This site posed the problem of gripping a helical surface made largely of small and nonpolar side chains, with a few polar and charged groups among them. A binder had to cover the greasy parts without stranding those groups away from water. The target was the minor capsid protein of Insolitispirillum peregrinum, or possibly one domain of it.

Target sequence: MGLMEASLLTMGTVLSAADSIRQGNQQAAQARYQADMATNNANIARQNAADAVTAGKAEEQRQRITNSQKIGSMRAQMGASGVDSGMGSALDGSAALSMMGEADALNVRDEWLRNQNSYLQKANDFGNQASLYENSARNNKANGTWKGSESLLSGARSVANRWVSLI

The starting design, a 75-residue minibinder: SFDYKELLAKAVPIARVIEEMFSMLVPDDDEEVNEAKENLRSVFDAIPNSDDPQDALEKLIEALADFLEAVEKAL

This is the structural model for those sequences.
């Protein structure tokens, strides 16, 4: 009678403590999965930033080729009409066209730099989210372990009294 | 937060007493009980060298539960 009761109380106490640990670990695993998803999304955003650079540099190069073609066409036209390309208003026109072409190329560069930065900001936000989920996983695990340990210790005083009374 | 080192220090003696008392309830030749007892004792032996008292507490409580389940089957 007393031995059976003490044995059942002891088994119940330990199994309850183990269940608290299992539940904490399950909740931590769920939070870890969410952290892994956020990490993957950060990596995708980084790839999108790299793609924005690749596409943007190609567009910038096309703009610089277009700029060179315009300047070359203007110089050829001035030579055909007998205008000295180093004189007066012809020089002012060539410089203005060159400056406008450079401004256009810098605008293309500025656009892909902003796109890259936008994707990098998203990657940082996802990285911060992953860190929050990792903290949640650690907290869930710690709470399960703490509750399981407290359940064991709380039940152990009752268990010890029952076993001592049998001696 | 939690002082797992203190909790572990309190839990180890309790687990030893439980293992000793329940070992008296079963035959010495039960293979499943002996395997679980040996695993539990290996957990006890690892505790002094553990850098992670939270992990040590988890392993201790789980190994103790496994031992008691083996004892229950032997009874």
């Amino acid at each position: 009678m007393g031995l059976m009761e003490a044995s059942l109380l002891t088994m119940g106490t330990v199994l309850s403590a183990a269940d608290s640990i299992r539940q904490g670990n399950q909740q931590a695993a769920q939070a870890r999965y969410q952290a892994d998803m956020a990490t993957n999304n950060a990596n995708i955003a980084r790839q999108n930033a790299a793609d924005a650079v690749t596409a943007g540099k190609a567009e910038e190069q096309r703009q610089r080729i277009t700029n060179s073609q315009k300047i070359g066409s203007m110089r050829a036209q001035m030579g055909a009409s007998g205008v000295d390309s180093g004189m007066g208003s012809a020089l002012d026109g060539s410089a203005a066209l060159s400056m406008m072409g450079e401004a256009d190329a810098l605008n293309v560069r500025d656009e892909w730099l902003r796109n890259q930065n936008s994707y990098l900001q998203k990657a940082n936000d996802f990285g911060n989210q992953a860190s929050l989920y990792e903290n949640s996983a650690r907290n869930n695990k710690a709470n399960g372990t703490w509750k399981g340990s407290e359940s064991l210790l709380s039940g152990a005083r009752s268990v010890a009294n029952r076993w001592v009374s049998l001696i | 937060s939690f002082d797992y080192k203190e909790l572990l220090a309190k839990a180890v003696p309790i687990a030893r007493v439980i293992e000793e008392m329940f070992s008296m309830l079963v035959p010495d030749d039960d293979e499943e009980v002996n395997e679980a007892k040996e695993n539990l004792r290996s957990v006890f032996d690892a505790i002094p060298n553990s850098d992670d008292p939270q992990d040590a507490l988890e392993k201790l409580i789980e190994a103790l539960a496994d031992f008691l389940e083996a004892v229950e089957k032997a009874l």

No assay was involved: every structure and outcome here came from computational prediction. Each candidate carried one edit to the binder and was compared with the baseline, the best design up to that point.

The first candidate changed tyrosine 4 to glutamine. In the binder's first helix, Tyr4 had hydrogen-bonded to the backbone of the target's Ala142 and rested against Ala142, Thr145 and Trp146. The candidate ranked worse. It could not be placed reliably on the target, perhaps because a flexible amide was a poor substitute for a broad ring.

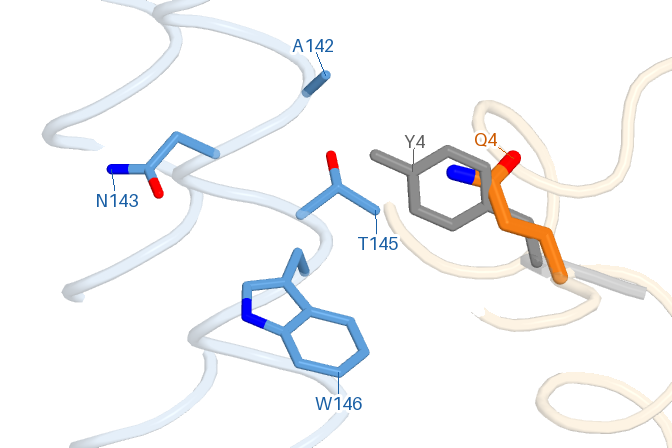
Tyrosine 4 to glutamine beside the target's Ala142, Thr145 and Trp146, with the old side chain gray, the new one orange and target residues blue. Throughout, dashed lines are the polar contacts of just the one model drawn; the text goes by what most predictions agree on, which may be fewer bonds.

Glutamate 58 to tryptophan altered a residue in the third helix that lay against the target's Ile21 and formed a salt bridge with its Lys141. A predicted loss followed. The binding mode became uncertain, and either the missing charge or the bulky indole could have been responsible.

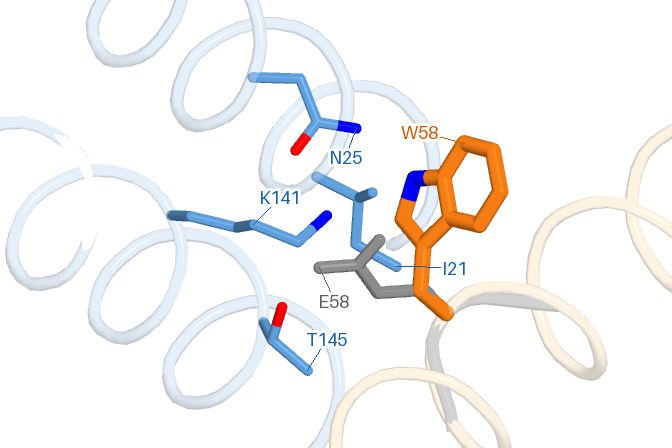
Glutamate 58 to tryptophan, overlaid on the earlier pose near the target's Ile21 and Lys141.

Leucine 64 to histidine replaced a third-helix contact with the target's Val14. This ranked worse, with no dependable pose. A polar ring probably made a poor neighbor for valine's methyl groups.

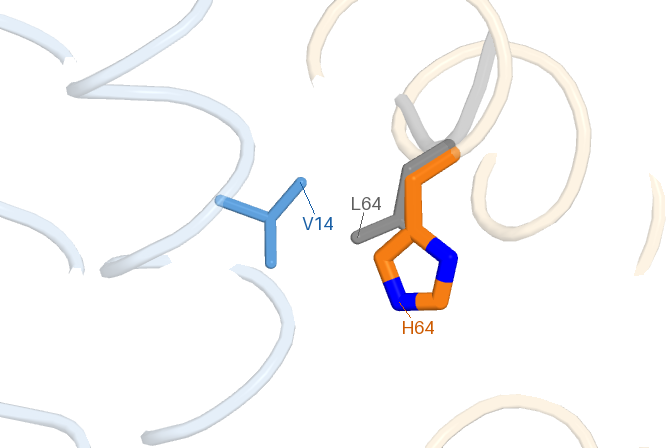
Leucine 64 to histidine next to the target's Val14.

Leucine 64 to valine put a shorter hydrocarbon at the same contact with the target's Val14. The result was a predicted loss, and the placement was again unresolved. Being nonpolar was apparently insufficient, so leucine's reach and shape probably mattered too.

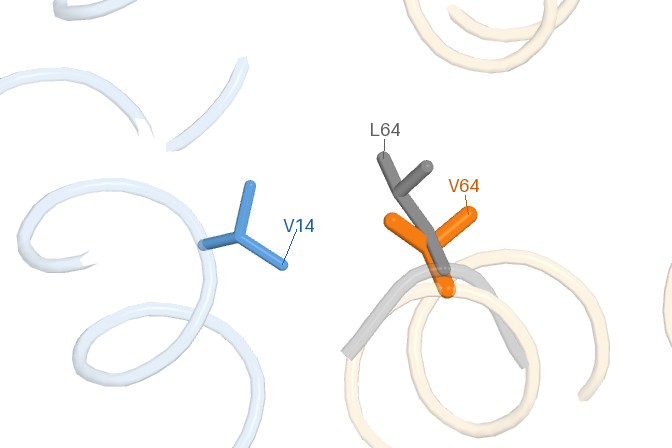
Leucine 64 to valine next to the target's Val14.

Glutamate 58 to tyrosine returned to the residue that met the target's Ile21 and Lys141. It ranked below the baseline and yielded no trustworthy complex. Like tryptophan, tyrosine both removed the charge and added a ring, so the two possible costs could not be separated.

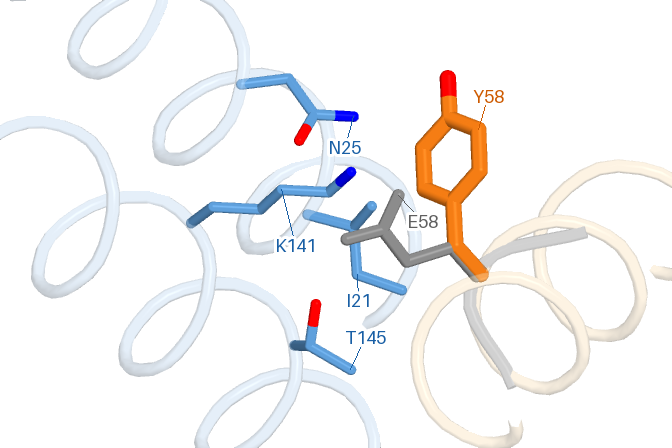
Glutamate 58 to tyrosine near the target's Ile21 and Lys141.

Valine 17 to aspartate changed a first-helix residue that had no consistent contact with the target. The edit brought a predicted gain and entered the baseline. Asp17 also stayed clear of the target, while the binder's Leu57 picked up the target's Thr145 and the binder's Leu7 let go of the target's Ser149. The effect seemed indirect, and these contacts did not explain it.

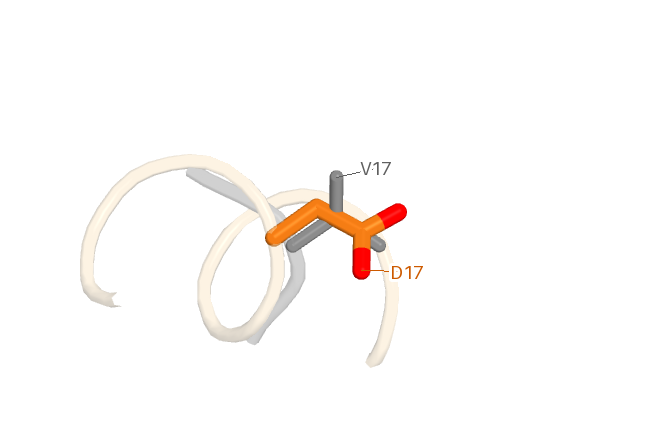
Valine 17 to aspartate, with no target residue near enough to draw.

Phenylalanine 2 to methionine edited the binder's N-terminal loop, where the ring had leaned on the target's Ala142 and Trp146. This candidate ranked worse. Met2 retained only Trp146, and its flexible chain may have suited that indole less well than a flat ring.

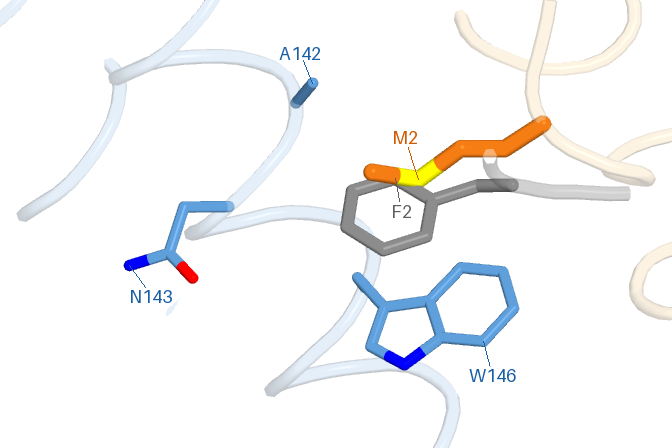
Phenylalanine 2 to methionine near the target's Ala142 and Trp146.

Isoleucine 61 to arginine replaced a third-helix side chain nestled among the target's Ala17, Ala18, Ile21 and Leu152. The predicted loss was large. No reliable arrangement emerged, plausibly because a long, charged side chain had neither room nor a polar partner in that hydrocarbon patch.

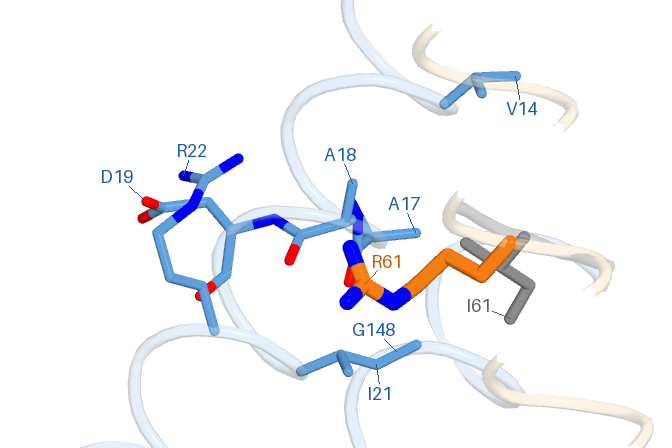
Isoleucine 61 to arginine, overlaid on the earlier pose near the target's Ala17, Ala18 and Ile21.

Tyrosine 4 to glutamine was then tried on the baseline containing Asp17, where Tyr4 touched the target's Ala142 and Thr145 and kept its hydrogen bond to the Ala142 backbone. It ranked far worse. The pose was uncertain once more, suggesting that the need for tyrosine had carried over to this background.

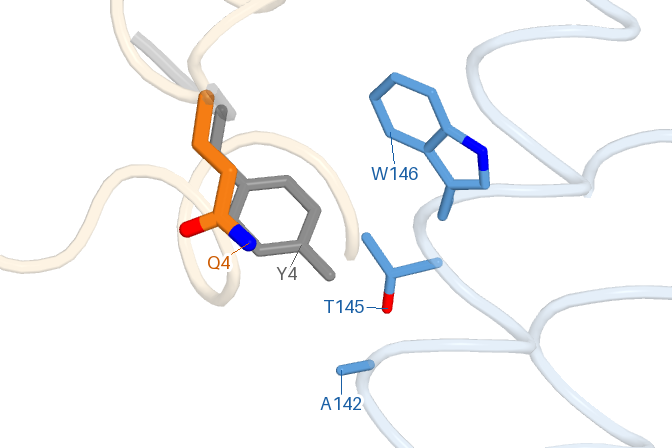
Tyrosine 4 to glutamine beside the target's Ala142, Thr145 and Trp146.

Tyrosine 4 to isoleucine offered a purely nonpolar side chain in place of that hydrogen bond and packing at the target's Ala142 and Thr145. A large predicted loss resulted, without a credible placement. Since neither an amide nor a branched hydrocarbon served, the site probably relied on tyrosine's combination of ring, length and hydroxyl.

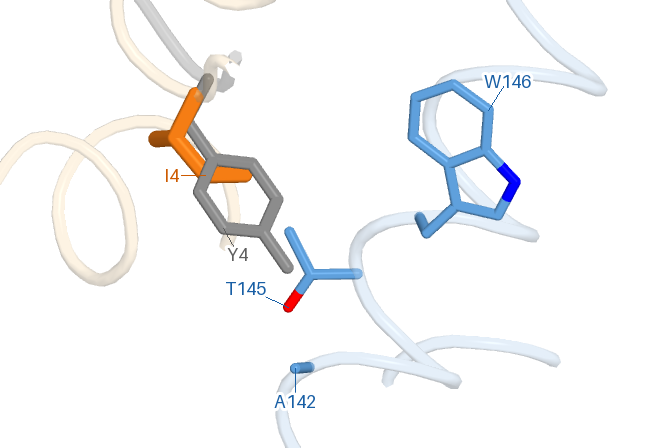
Tyrosine 4 to isoleucine beside the target's Ala142, Thr145 and Trp146.

Phenylalanine 2 to histidine revisited the loop contact with the target's Ala142 and Trp146. The candidate ranked far better and became the baseline. His2 touched only Trp146. Elsewhere, the binder's Ile61 gained the target's Ser149, and the binder's Tyr4 stopped packing against Ala142 but kept its hydrogen bond. Methionine had also touched only Trp146, so the contacts alone did not account for the difference. A small, polar aromatic ring may have suited both the indole and the surrounding water.

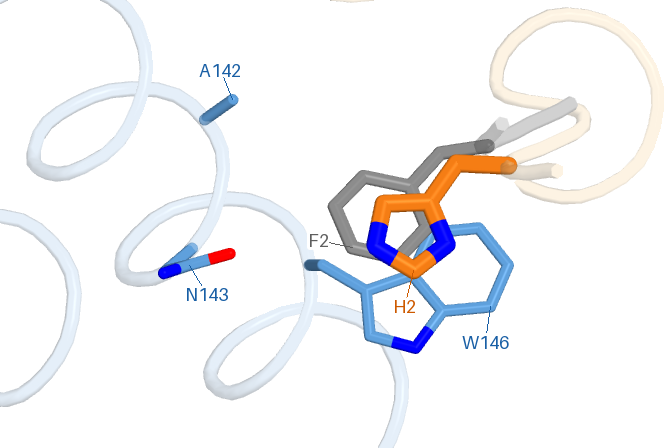
Phenylalanine 2 to histidine near the target's Ala142 and Trp146.

Leucine 7 to histidine changed a first-helix residue that by then lay against the target's Trp146. This was a predicted gain, and the edit was carried forward. His7 kept Trp146, reached the target's Ser149, Glu150 and Leu153, and hydrogen-bonded to Ser149. The imidazole probably suited this mixed surface because it could both pack and pair with a polar group, whereas leucine could only pack.

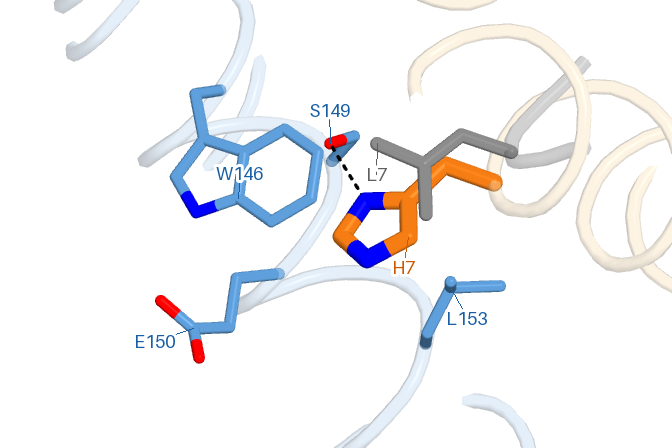
Leucine 7 to histidine among the target's Trp146, Ser149, Glu150 and Leu153.

Glutamate 6 to lysine reversed a first-helix charge that made no lasting contact with the target. The ranking was essentially unchanged, and the baseline stayed. Lys6 found no partner either, although the binder's Phe22 gained the target's Trp163. This charge was probably too far from the target to matter.

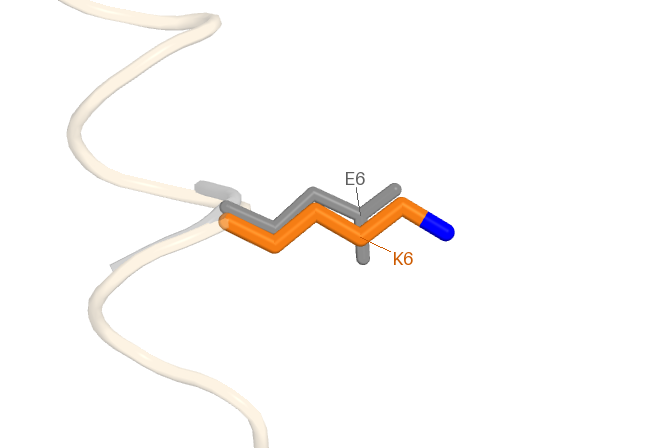
Glutamate 6 to lysine, with no target residue near enough to draw.

Glutamate 69 to arginine altered a third-helix residue resting on the target's Leu15. It ranked about level with the baseline and was not kept. Arg69 preserved that contact but brought its positive charge close to the target's Arg22. Either side chain's aliphatic stem could presumably cover the leucine, and any repulsion had little net effect.

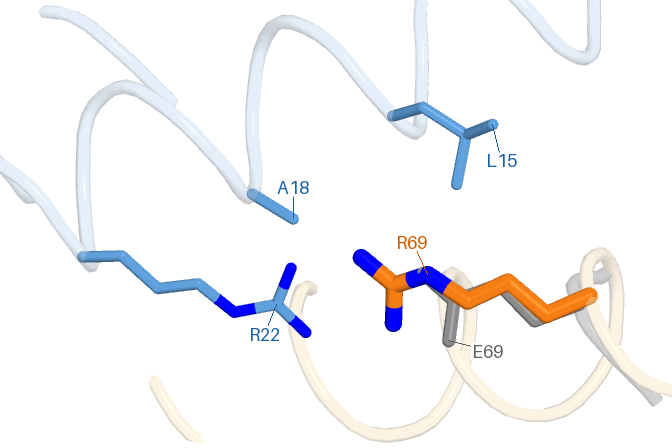
Glutamate 69 to arginine near the target's Leu15 and Arg22.

Leucine 68 to alanine trimmed a third-helix side chain that covered the target's Met11 and Val14. There was no clear gain or loss, so Leu68 remained. Ala68 only grazed the target's Met11, Val14 and Leu15. Meanwhile, the binder's Ile18 reached the target's Val14, and the binder's Met21 reached the target's Leu3 and Ser7, which may have compensated.

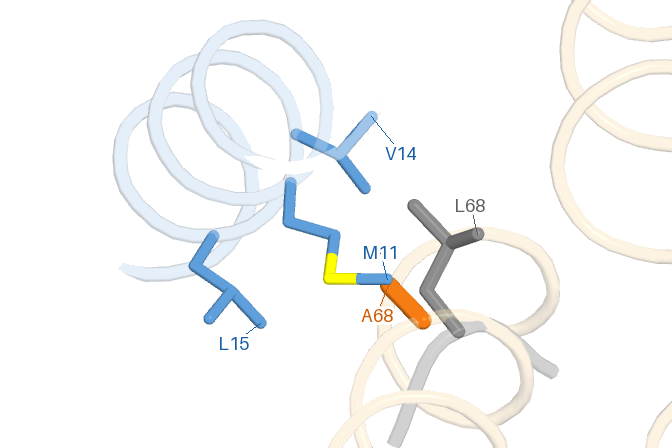
Leucine 68 to alanine facing the target's Met11, Val14 and Leu15.

Isoleucine 14 to valine shortened a first-helix contact with the target's Ala156. The prediction hardly moved, and isoleucine was retained. The new valine touched the target's Leu152 as well as Ala156, and the binder's Tyr4 regained its packing on the target's Ala142. Either branched hydrocarbon apparently fitted here.

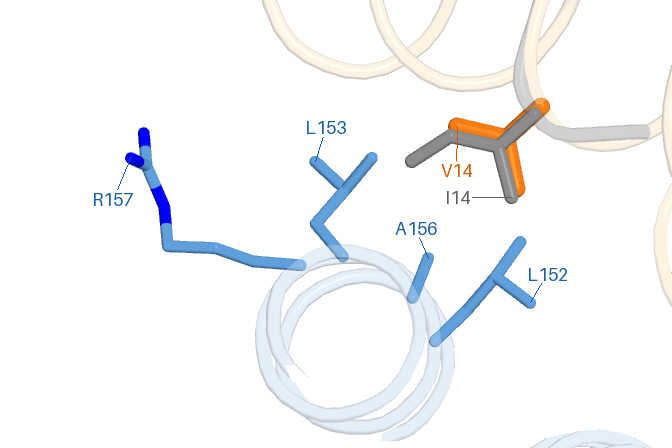
Isoleucine 14 to valine near the target's Leu152 and Ala156.

Glutamate 62 to glutamine neutralized a third-helix residue lying against the target's Ile21. This candidate ranked much the same, leaving the baseline in place. Gln62 made the same contact, suggesting that the shared carbon stem mattered more than the charge.

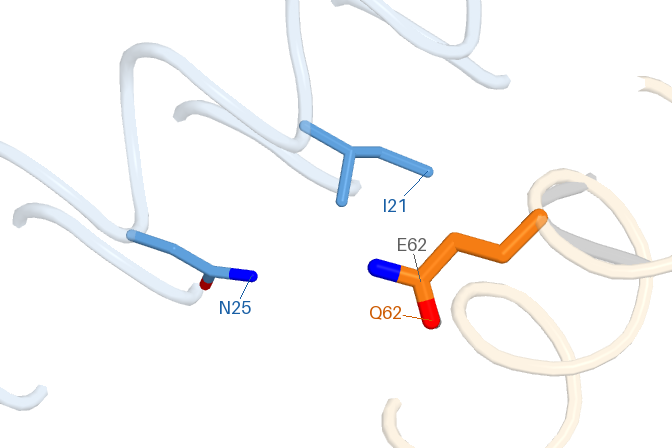
Glutamate 62 to glutamine near the target's Ile21 and Asn25.

The best design overall combined valine 17 to aspartate, phenylalanine 2 to histidine and leucine 7 to histidine. It ranked far better than the start, and its interface was predicted with confidence.

Its sequence: SHDYKEHLAKAVPIARDIEEMFSMLVPDDDEEVNEAKENLRSVFDAIPNSDDPQDALEKLIEALADFLEAVEKAL

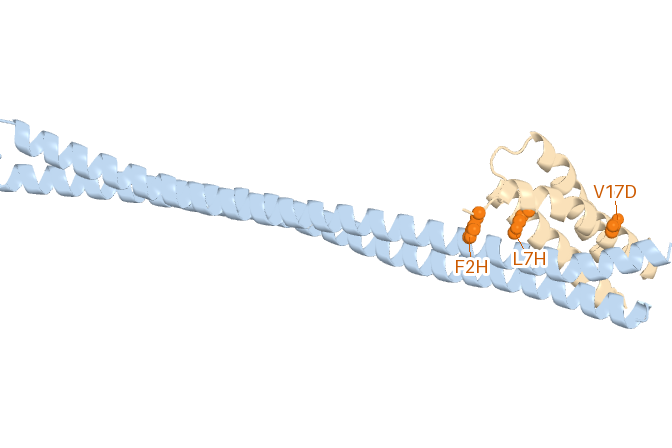
The final complex, with the target pale blue, the binder pale orange and side chains that differ from the start as orange spheres.

The predictions favored a binder with a nonpolar center and well-matched polar partners around it. At the center, that meant Ile61 against the target's Ala17, Ala18, Ile21 and Leu152, and Leu64 against the target's Val14. Around it, they favored Tyr4 hydrogen-bonded to the backbone of the target's Ala142, and Glu58 paired with the target's Lys141 and, in the final model, Asn25. Histidines at binder positions 2 and 7 suited the target's Trp146, with His7 also hydrogen-bonding to the target's Ser149. Aspartate was preferred to valine at binder position 17, for reasons that remained unclear.

Binder positions 6, 14, 62, 68 and 69 each tolerated the one edit tried. The predictions argued against arginine at 61, a polar or shorter residue at 64, large aromatics in place of the acid at 58, methionine at 2, and trading Tyr4 for an amide or a branched hydrocarbon.